# Fitting a helical minibinder to a SWIM-type domain

How does a helix grip a surface that is both oily and polar? This site, on a SWIM-type domain-containing protein from Agaricomycetes, is built largely from strands and loops. Hydrophobic side chains that favor burial lie among charged and polar groups that need hydrogen-bond partners once water is displaced.

The target sequence: MCWQECCGNQHRGCPHFVVLYYSGERYDCNSPNCGVSAAHTHTARNCPCPKQYRDRRRVLNIIQEPCDACKEAAFAARVRRR

The starting binder, 73 residues long: SAVIREVRRILAYMAQNPYSPRQKYYLVEYMIRQLRNMRPSGDDRREARRLLRILRRMQREARRALRRMHHHH

The two are predicted to dock like this:
Amino acid sequence: MCWQECCGNQHRGCPHFVVLYYSGERYDCNSPNCGVSAAHTHTARNCPCPKQYRDRRRVLNIIQEPCDACKEAAFAARVRRR
Amino acid sequence: SAVIREVRRILAYMAQNPYSPRQKYYLVEYMIRQLRNMRPSGDDRREARRLLRILRRMQREARRALRRMHHHH
């Protein structure tokens, strides 16, 4: 399966990696059955070959706090306990 | 240079995609760090200086937006 580089933040206050942008760096698996590979030559309009990359992470920043989603969830949980 | 190309790519991506003030802040901080750590020569020095001016303005805007979010909590 082909993959592409996703760039973002690795959090330490939660286990999450938050994507900020995609760099355009890619790995070609060279499979004729992968729709994003250069080896793919199928021209049918309804070709069933997958047309998605797997993400490969690149860490831009290490953040000691939880991500925004985790912070929002923790806040909501405190409000709901009332 | 590779740094300048990356910075230009990130800026183009940000123009086409919505970001929260905190996400903008993280991207801008990263780009400033990359430009400050490069050792430019010739035309790259001029372009790096131009990009830094743009990014410092964006940094101020993101910092202001983050301060407003904190004051609402």
């Amino acid at each position: 399966m082909c993959w592409q580089e996703c760039c973002g933040n690795q959090h330490r206050g939660c286990p999450h990696f938050v994507v900020l942008y995609y760099s355009g760096e890619r790995y070609d698996c060279n499979s004729p059955n992968c729709g994003v590979s250069a080896a793919h030559t199928h021209t049918a309009r309804n070709c069933p070959c997958p047309k998605q990359y797997r993400d490969r992470r690149r860490v831009l920043n290490i953040i000691q706090e939880p991500c925004d989603a985790c912070k929002e969830a923790a806040f909501a949980a405190r409000v709901r306990r009332r | 240079s590779a740094v300048i190309r990356e910075v230009r790519r990130i800026l183009a991506y940000m123009a086409q995609n919505p970001y929260s003030p905190r996400q903008k802040y993280y991207l801008v901080e990263y780009m400033i760090r990359q430009l400050r750590n490069m050792r430019p020569s010739g035309d790259d020095r001029r372009e790096a200086r131009r990009l830094l001016r743009i990014l410092r303005r964006m940094q101020r805007e993101a910092r202001r937006a983050l301060r407003r979010m904190h004051h609402h909590h």

The structures and outcomes here are a model's predictions, plausible but unverified by experiment.

The binder initially touches the target through its first helix, its second helix and the loop between them. Each variant mutates the best design so far and is compared with it.

## L27V

Is L27V expected to keep, gain or lose binding?

Result: It is likely to lose a great deal. Leu27, on the second helix, packs against the target's Leu20 and Tyr21. With valine the model cannot place the binder confidently, perhaps because the shorter side chain falls short of that pair.

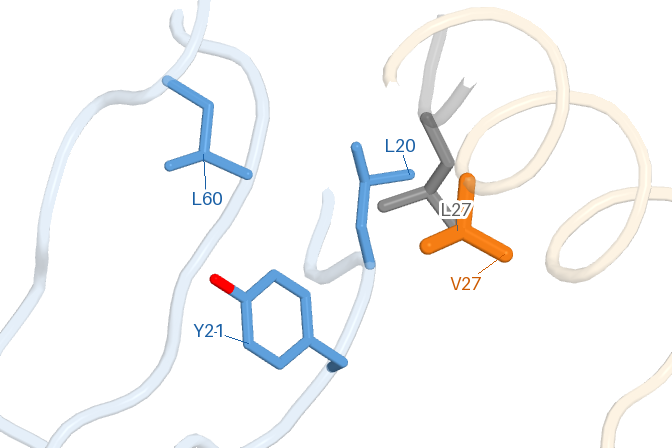
L27V near target Leu20, Tyr21 and Leu60, with the old side chain gray, the new one orange and target residues blue. The close-ups each come from a single predicted structure, whose polar contacts are dashed; a bond that most other predictions lack is treated as absent in the text.

## Y19H

True or false: Y19H and the best design so far bind about equally?

Result: False; predicted binding improves, and Y19H is carried forward. Tyr19, in the loop, packs on target Leu20 and hydrogen-bonds to its backbone, whereas histidine makes no lasting contact. The benefit may be indirect: binder Gln23 picks up a bond to that backbone, and binder Tyr26 trades target Asn9 for Leu20.

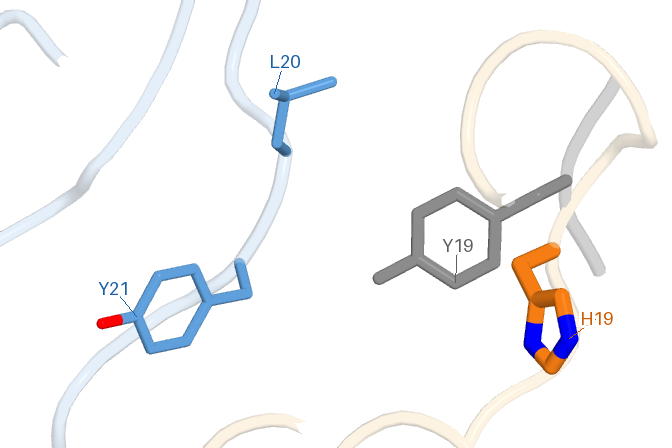
Y19H beside target Leu20 and Tyr21.

## Y26T

Would Y26T bind better or worse?

Result: Much worse, the model predicts. Threonine still touches target Leu20 from the second helix, as tyrosine does. However, binder Gln23 stops packing there and binder Tyr30 loses its hydrogen bond to target Arg58, suggesting that the ring supports its neighbors.

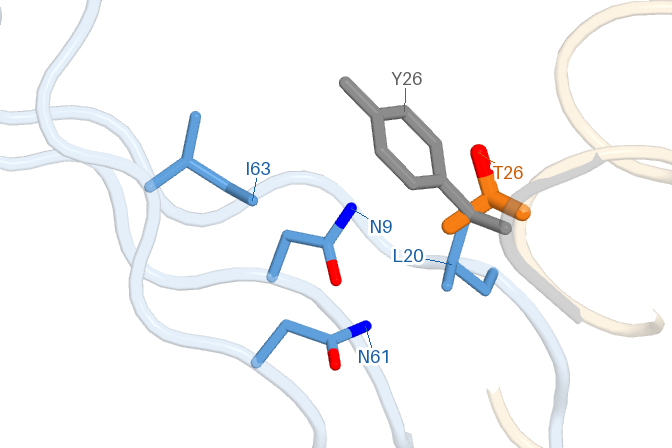
Y26T with target Asn9, Leu20, Asn61 and Ile63.

## I10F

What happens to binding with I10F?

Result: Predicted binding falls sharply. Ile10, on the first helix, rests against target Tyr21. Phenylalanine leaves no reliable pose, possibly because its ring is too bulky for the space.

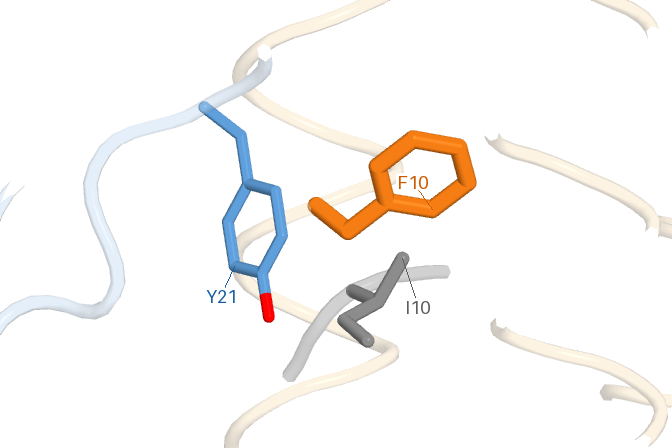
I10F next to target Tyr21.

## L27A

Should we expect L27A to keep, gain or lose binding?

Result: A large loss is likely, with no convincing complex. Alanine's lone methyl group presumably cannot cover target Leu20 and Tyr21 as leucine does.

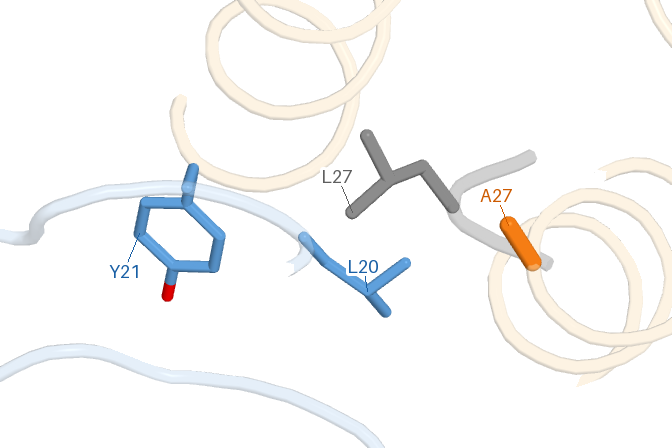
L27A facing target Leu20 and Tyr21.

## E6T

True or false: E6T leaves binding about the same?

Result: False; it is predicted to bind far worse. Glu6, on the first helix, hydrogen-bonds to target Tyr21 and forms a salt bridge with target Arg58. Short, uncharged threonine probably cannot do both jobs, and the binder's placement becomes uncertain.

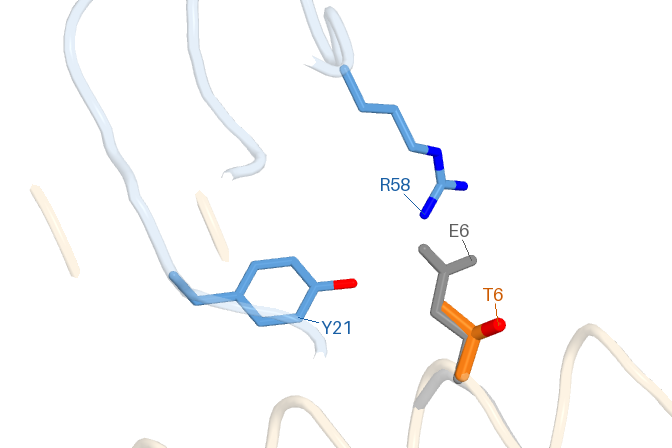
E6T overlaid on the earlier pose, with target Tyr21 and Arg58.

## Y26T and Y30W

Would Y26T with Y30W bind better or worse?

Result: Better, by prediction, and both mutations are carried forward. Tyr30 hydrogen-bonds to target Arg58 and packs on Leu60; the broader tryptophan packs on both. Thr26 gives up tyrosine's contact with target Leu20 and bonds to Asn9 and, through backbone, Asn61. In the binder's loop, His19 now bonds to the target's Leu20 backbone in place of Gln23, and Ser20 bonds to target Asp68.

Since Y26T alone fares badly, Trp30 seems to change what position 26 can do. Y30W is never tried alone.

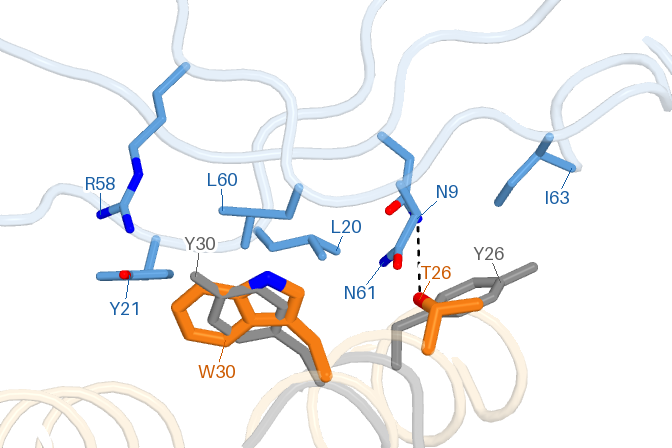
Y26T and Y30W with target Asn9, Leu20, Arg58, Leu60 and Asn61.

## T26L

What does T26L do to binding?

Result: Predicted binding weakens. Leucine packs on target Leu20 but gives up threonine's bonds to Asn9 and Asn61, and binder Arg9, His19 and Ser20 lose hydrogen bonds too. The oily contact apparently cannot repay those losses.

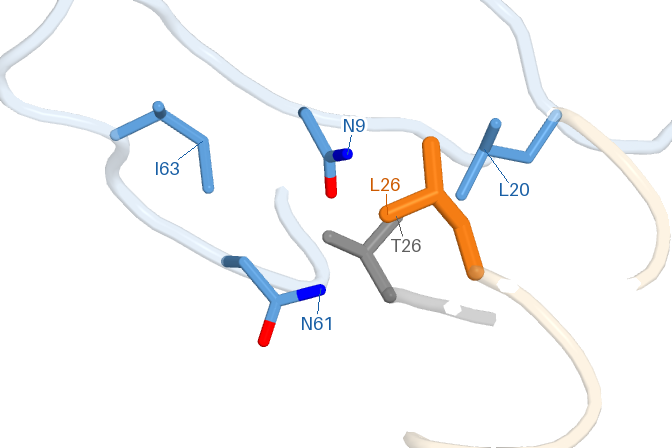
T26L among target Asn9, Leu20, Asn61 and Ile63.

## Q23Y and L27V

Is Q23Y with L27V likely to keep, gain or lose binding?

Result: It is expected to lose heavily. Gln23, on the second helix, packs on target Val18 and Leu20, beside Leu27's contact, but the variant finds no dependable pose. L27V is damaging alone in the starting design, so tyrosine's share is unknown.

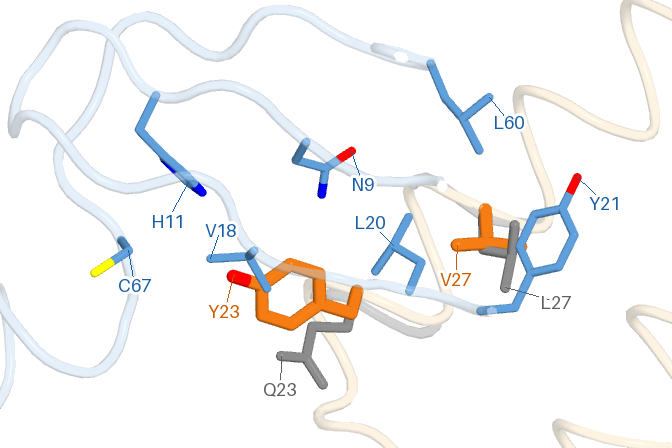
Q23Y and L27V overlaid on the earlier pose, with target Val18, Leu20 and Tyr21.

## W30Q and R33K

True or false: W30Q with R33K binds about as well as the best design so far?

Result: False; modelled binding is far worse. Gln30 keeps target Leu60 and bonds to Asn61, but lacks tryptophan's packing on Arg58. Lys33, further along the second helix, retains arginine's bond to target Asn61. The binder shifts, pulling its Arg9 off target Ser23. Losing the large ring is a plausible cause, though neither mutation is isolated.

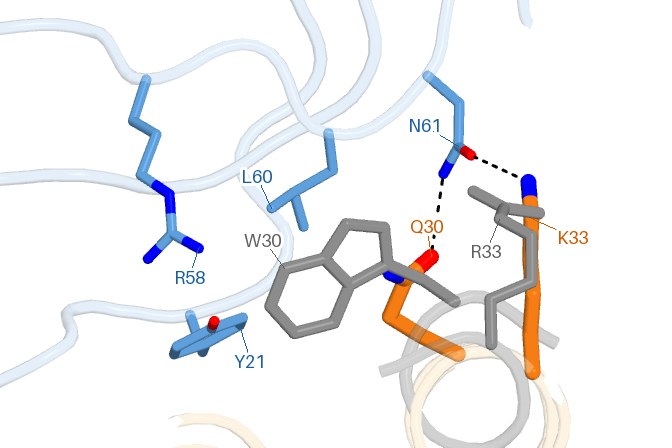
W30Q and R33K with target Arg58, Leu60 and Asn61.

## R9Q

Would R9Q bind better or worse?

Result: Worse, according to the model. Like arginine, glutamine on the first helix packs on target Ser23 and bonds to its backbone, so local contacts do not explain the drop. Further away, binder His19 and Ser20 lose hydrogen bonds while Gln23 and Trp30 gain them.

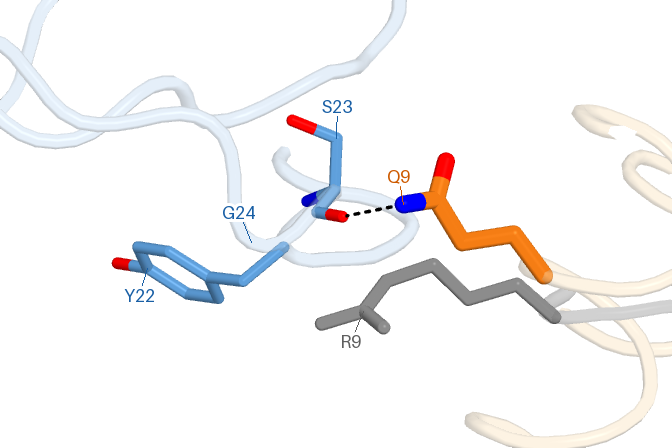
R9Q near target Tyr22, Ser23 and Gly24.

## H19F

What happens if we go with H19F?

Result: Predicted binding drops steeply, leaving no trustworthy pose. Phenylalanine cannot make His19's hydrogen bond to the target's Leu20 backbone. Tyrosine and histidine both support a complex, so a polar group on the ring may be what matters.

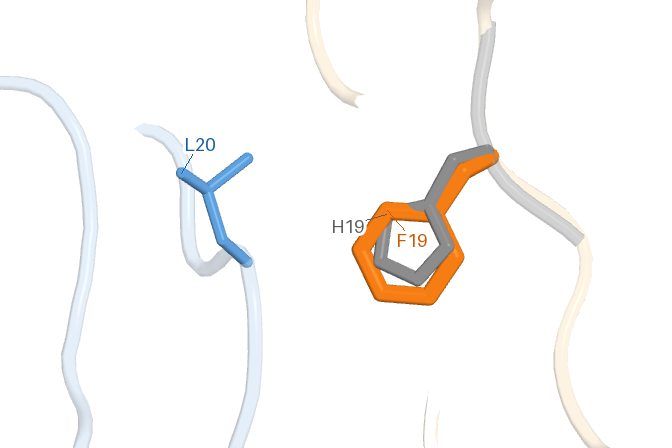
H19F overlaid on the earlier pose, beside target Leu20.

## Y13Q

Is Y13Q expected to keep, gain or lose binding?

Result: It is likely to lose a lot. Tyr13, on the first helix, lies against target Tyr21. With glutamine the model settles on no clear arrangement, suggesting that a flexible amide cannot replace ring-to-ring packing.

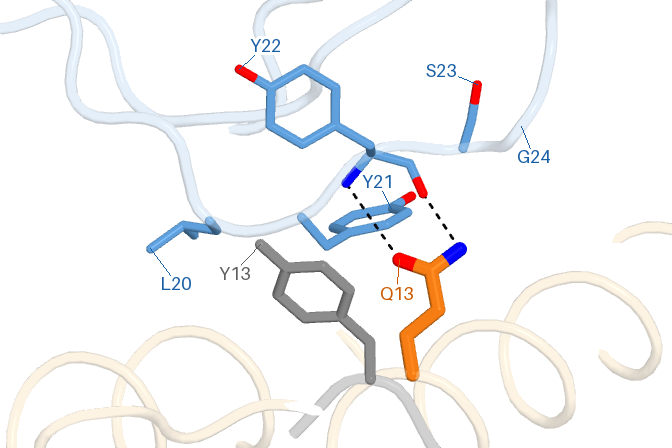
Y13Q with target Leu20, Tyr21 and Tyr22.

## H19Q and L27K

True or false: H19Q with L27K leaves binding roughly unchanged?

Result: False; predicted binding is much worse, with no secure placement. Lysine brings a charge to where leucine meets target Leu20 and Tyr21, probably a costly burial. Glutamine might also miss histidine's backbone bond, but the effects cannot be separated.

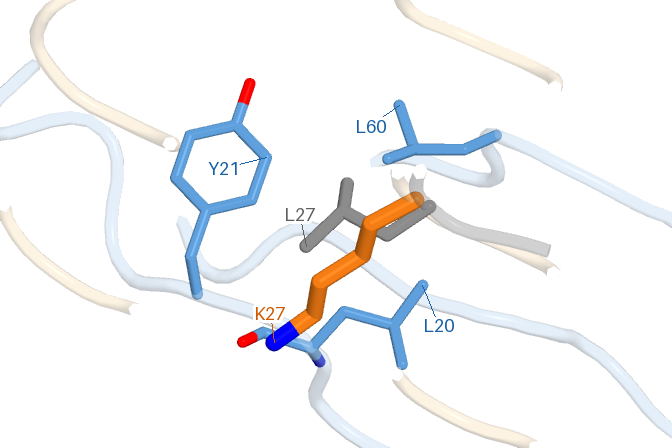
L27K overlaid on the earlier pose, with target Leu20, Tyr21 and Leu60.

## H19F and L27A

Would H19F with L27A bind better or worse?

Result: Far worse in the model, which finds no credible complex. The pair removes both a hydrogen-bonding group and hydrophobic bulk from around target Leu20. Each mutation is damaging alone, and neither rescues the other.

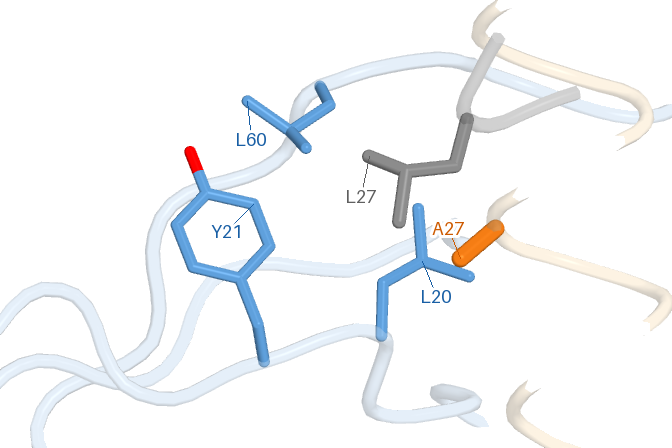
L27A near target Leu20, Tyr21 and Leu60.

## R22F

What happens to binding with R22F?

Result: It is predicted to improve, and R22F is carried forward. Arg22, early in the second helix, forms a salt bridge with target Asp68 but sits near positively charged Lys71. Phenylalanine packs on target Ile63 instead. Hydrophobic contact and relief from repulsion seem to outweigh the lost bridge.

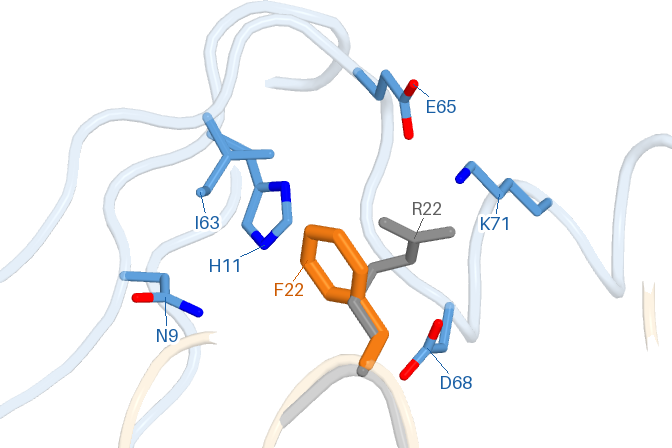
R22F with target Ile63, Asp68 and Lys71.

## Q23M

Is Q23M likely to keep, gain or lose binding?

Result: It is expected to keep about the same binding, so Gln23 stays. Methionine packs on target Val18 and Leu20 as glutamine does, although binder Glu6 and His19 lose some packing. Length may count for more than polarity here.

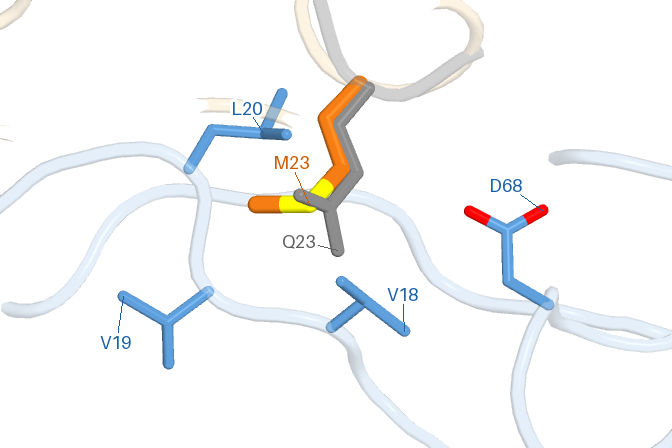
Q23M beside target Val18 and Leu20.

## L27Q

True or false: L27Q and the best design so far bind about equally?

Result: False; the variant is predicted to bind far worse and has no well-defined pose. Glutamine is close to leucine in size, so its polar amide probably suits target Leu20 and Tyr21 poorly.

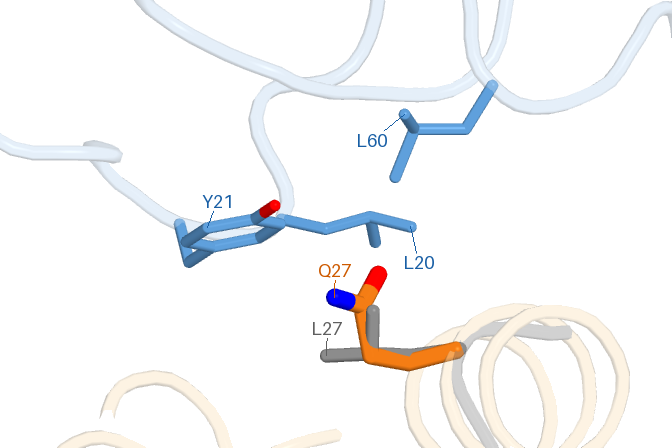
L27Q overlaid on the earlier pose, with target Leu20, Tyr21 and Leu60.

## T26I and R33K

Would T26I with R33K bind better or worse?

Result: Much worse, by prediction, and the binder's position is unresolved. Isoleucine lacks threonine's hydroxyl for bonding to target Asn9, while lysine alters a partner of target Asn61. Either could contribute, since R33K is never tried alone.

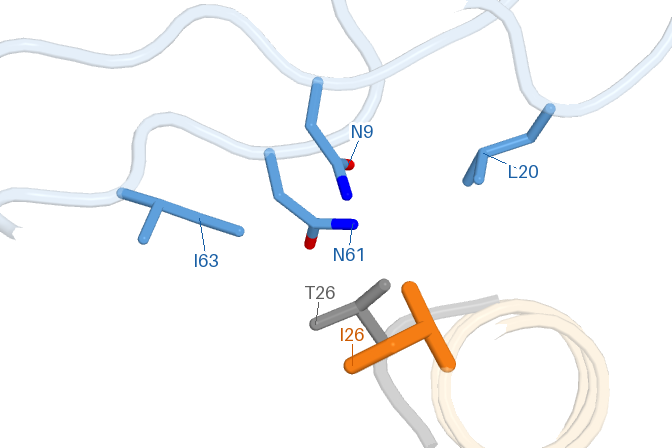
T26I with target Asn9, Leu20, Asn61 and Ile63.

## What this target wants

The best design overall carries Y19H, R22F, Y26T and Y30W. Its interface is modelled with confidence, and its predicted binding is far better than the starting design's.

The final sequence: SAVIREVRRILAYMAQNPHSPFQKYTLVEWMIRQLRNMRPSGDDRREARRLLRILRRMQREARRALRRMHHHH

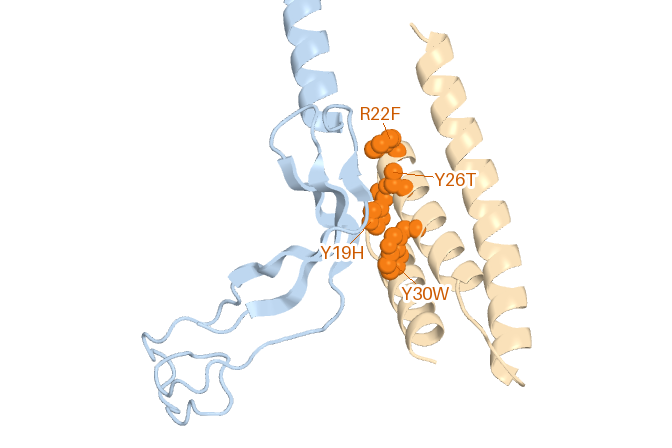
The final complex, with the target pale blue, the binder pale orange and the changed side chains as orange spheres.

The predictions favor close packing around the target's Leu20 and Tyr21, supplied by binder Ile10, Tyr13 and Leu27. Around that center they favor well-placed polar groups: binder Glu6 for target Tyr21 and Arg58, Arg9 for the backbone at Ser23, and His19 for the backbone at Leu20. Binder Ser20 and Arg33 add bonds to target Asp68 and Asn61.

Along the second helix, they favor phenylalanine at 22 against target Ile63, and glutamine or methionine at 23. Small, polar Thr26 is favored in the company of Trp30, whose broad ring covers target Arg58 and Leu60.

They argue against smaller or polar side chains at binder position 27, phenylalanine at 10 or 19, leucine at 26, and giving up the acid at 6, the arginine at 9 or the ring at 13.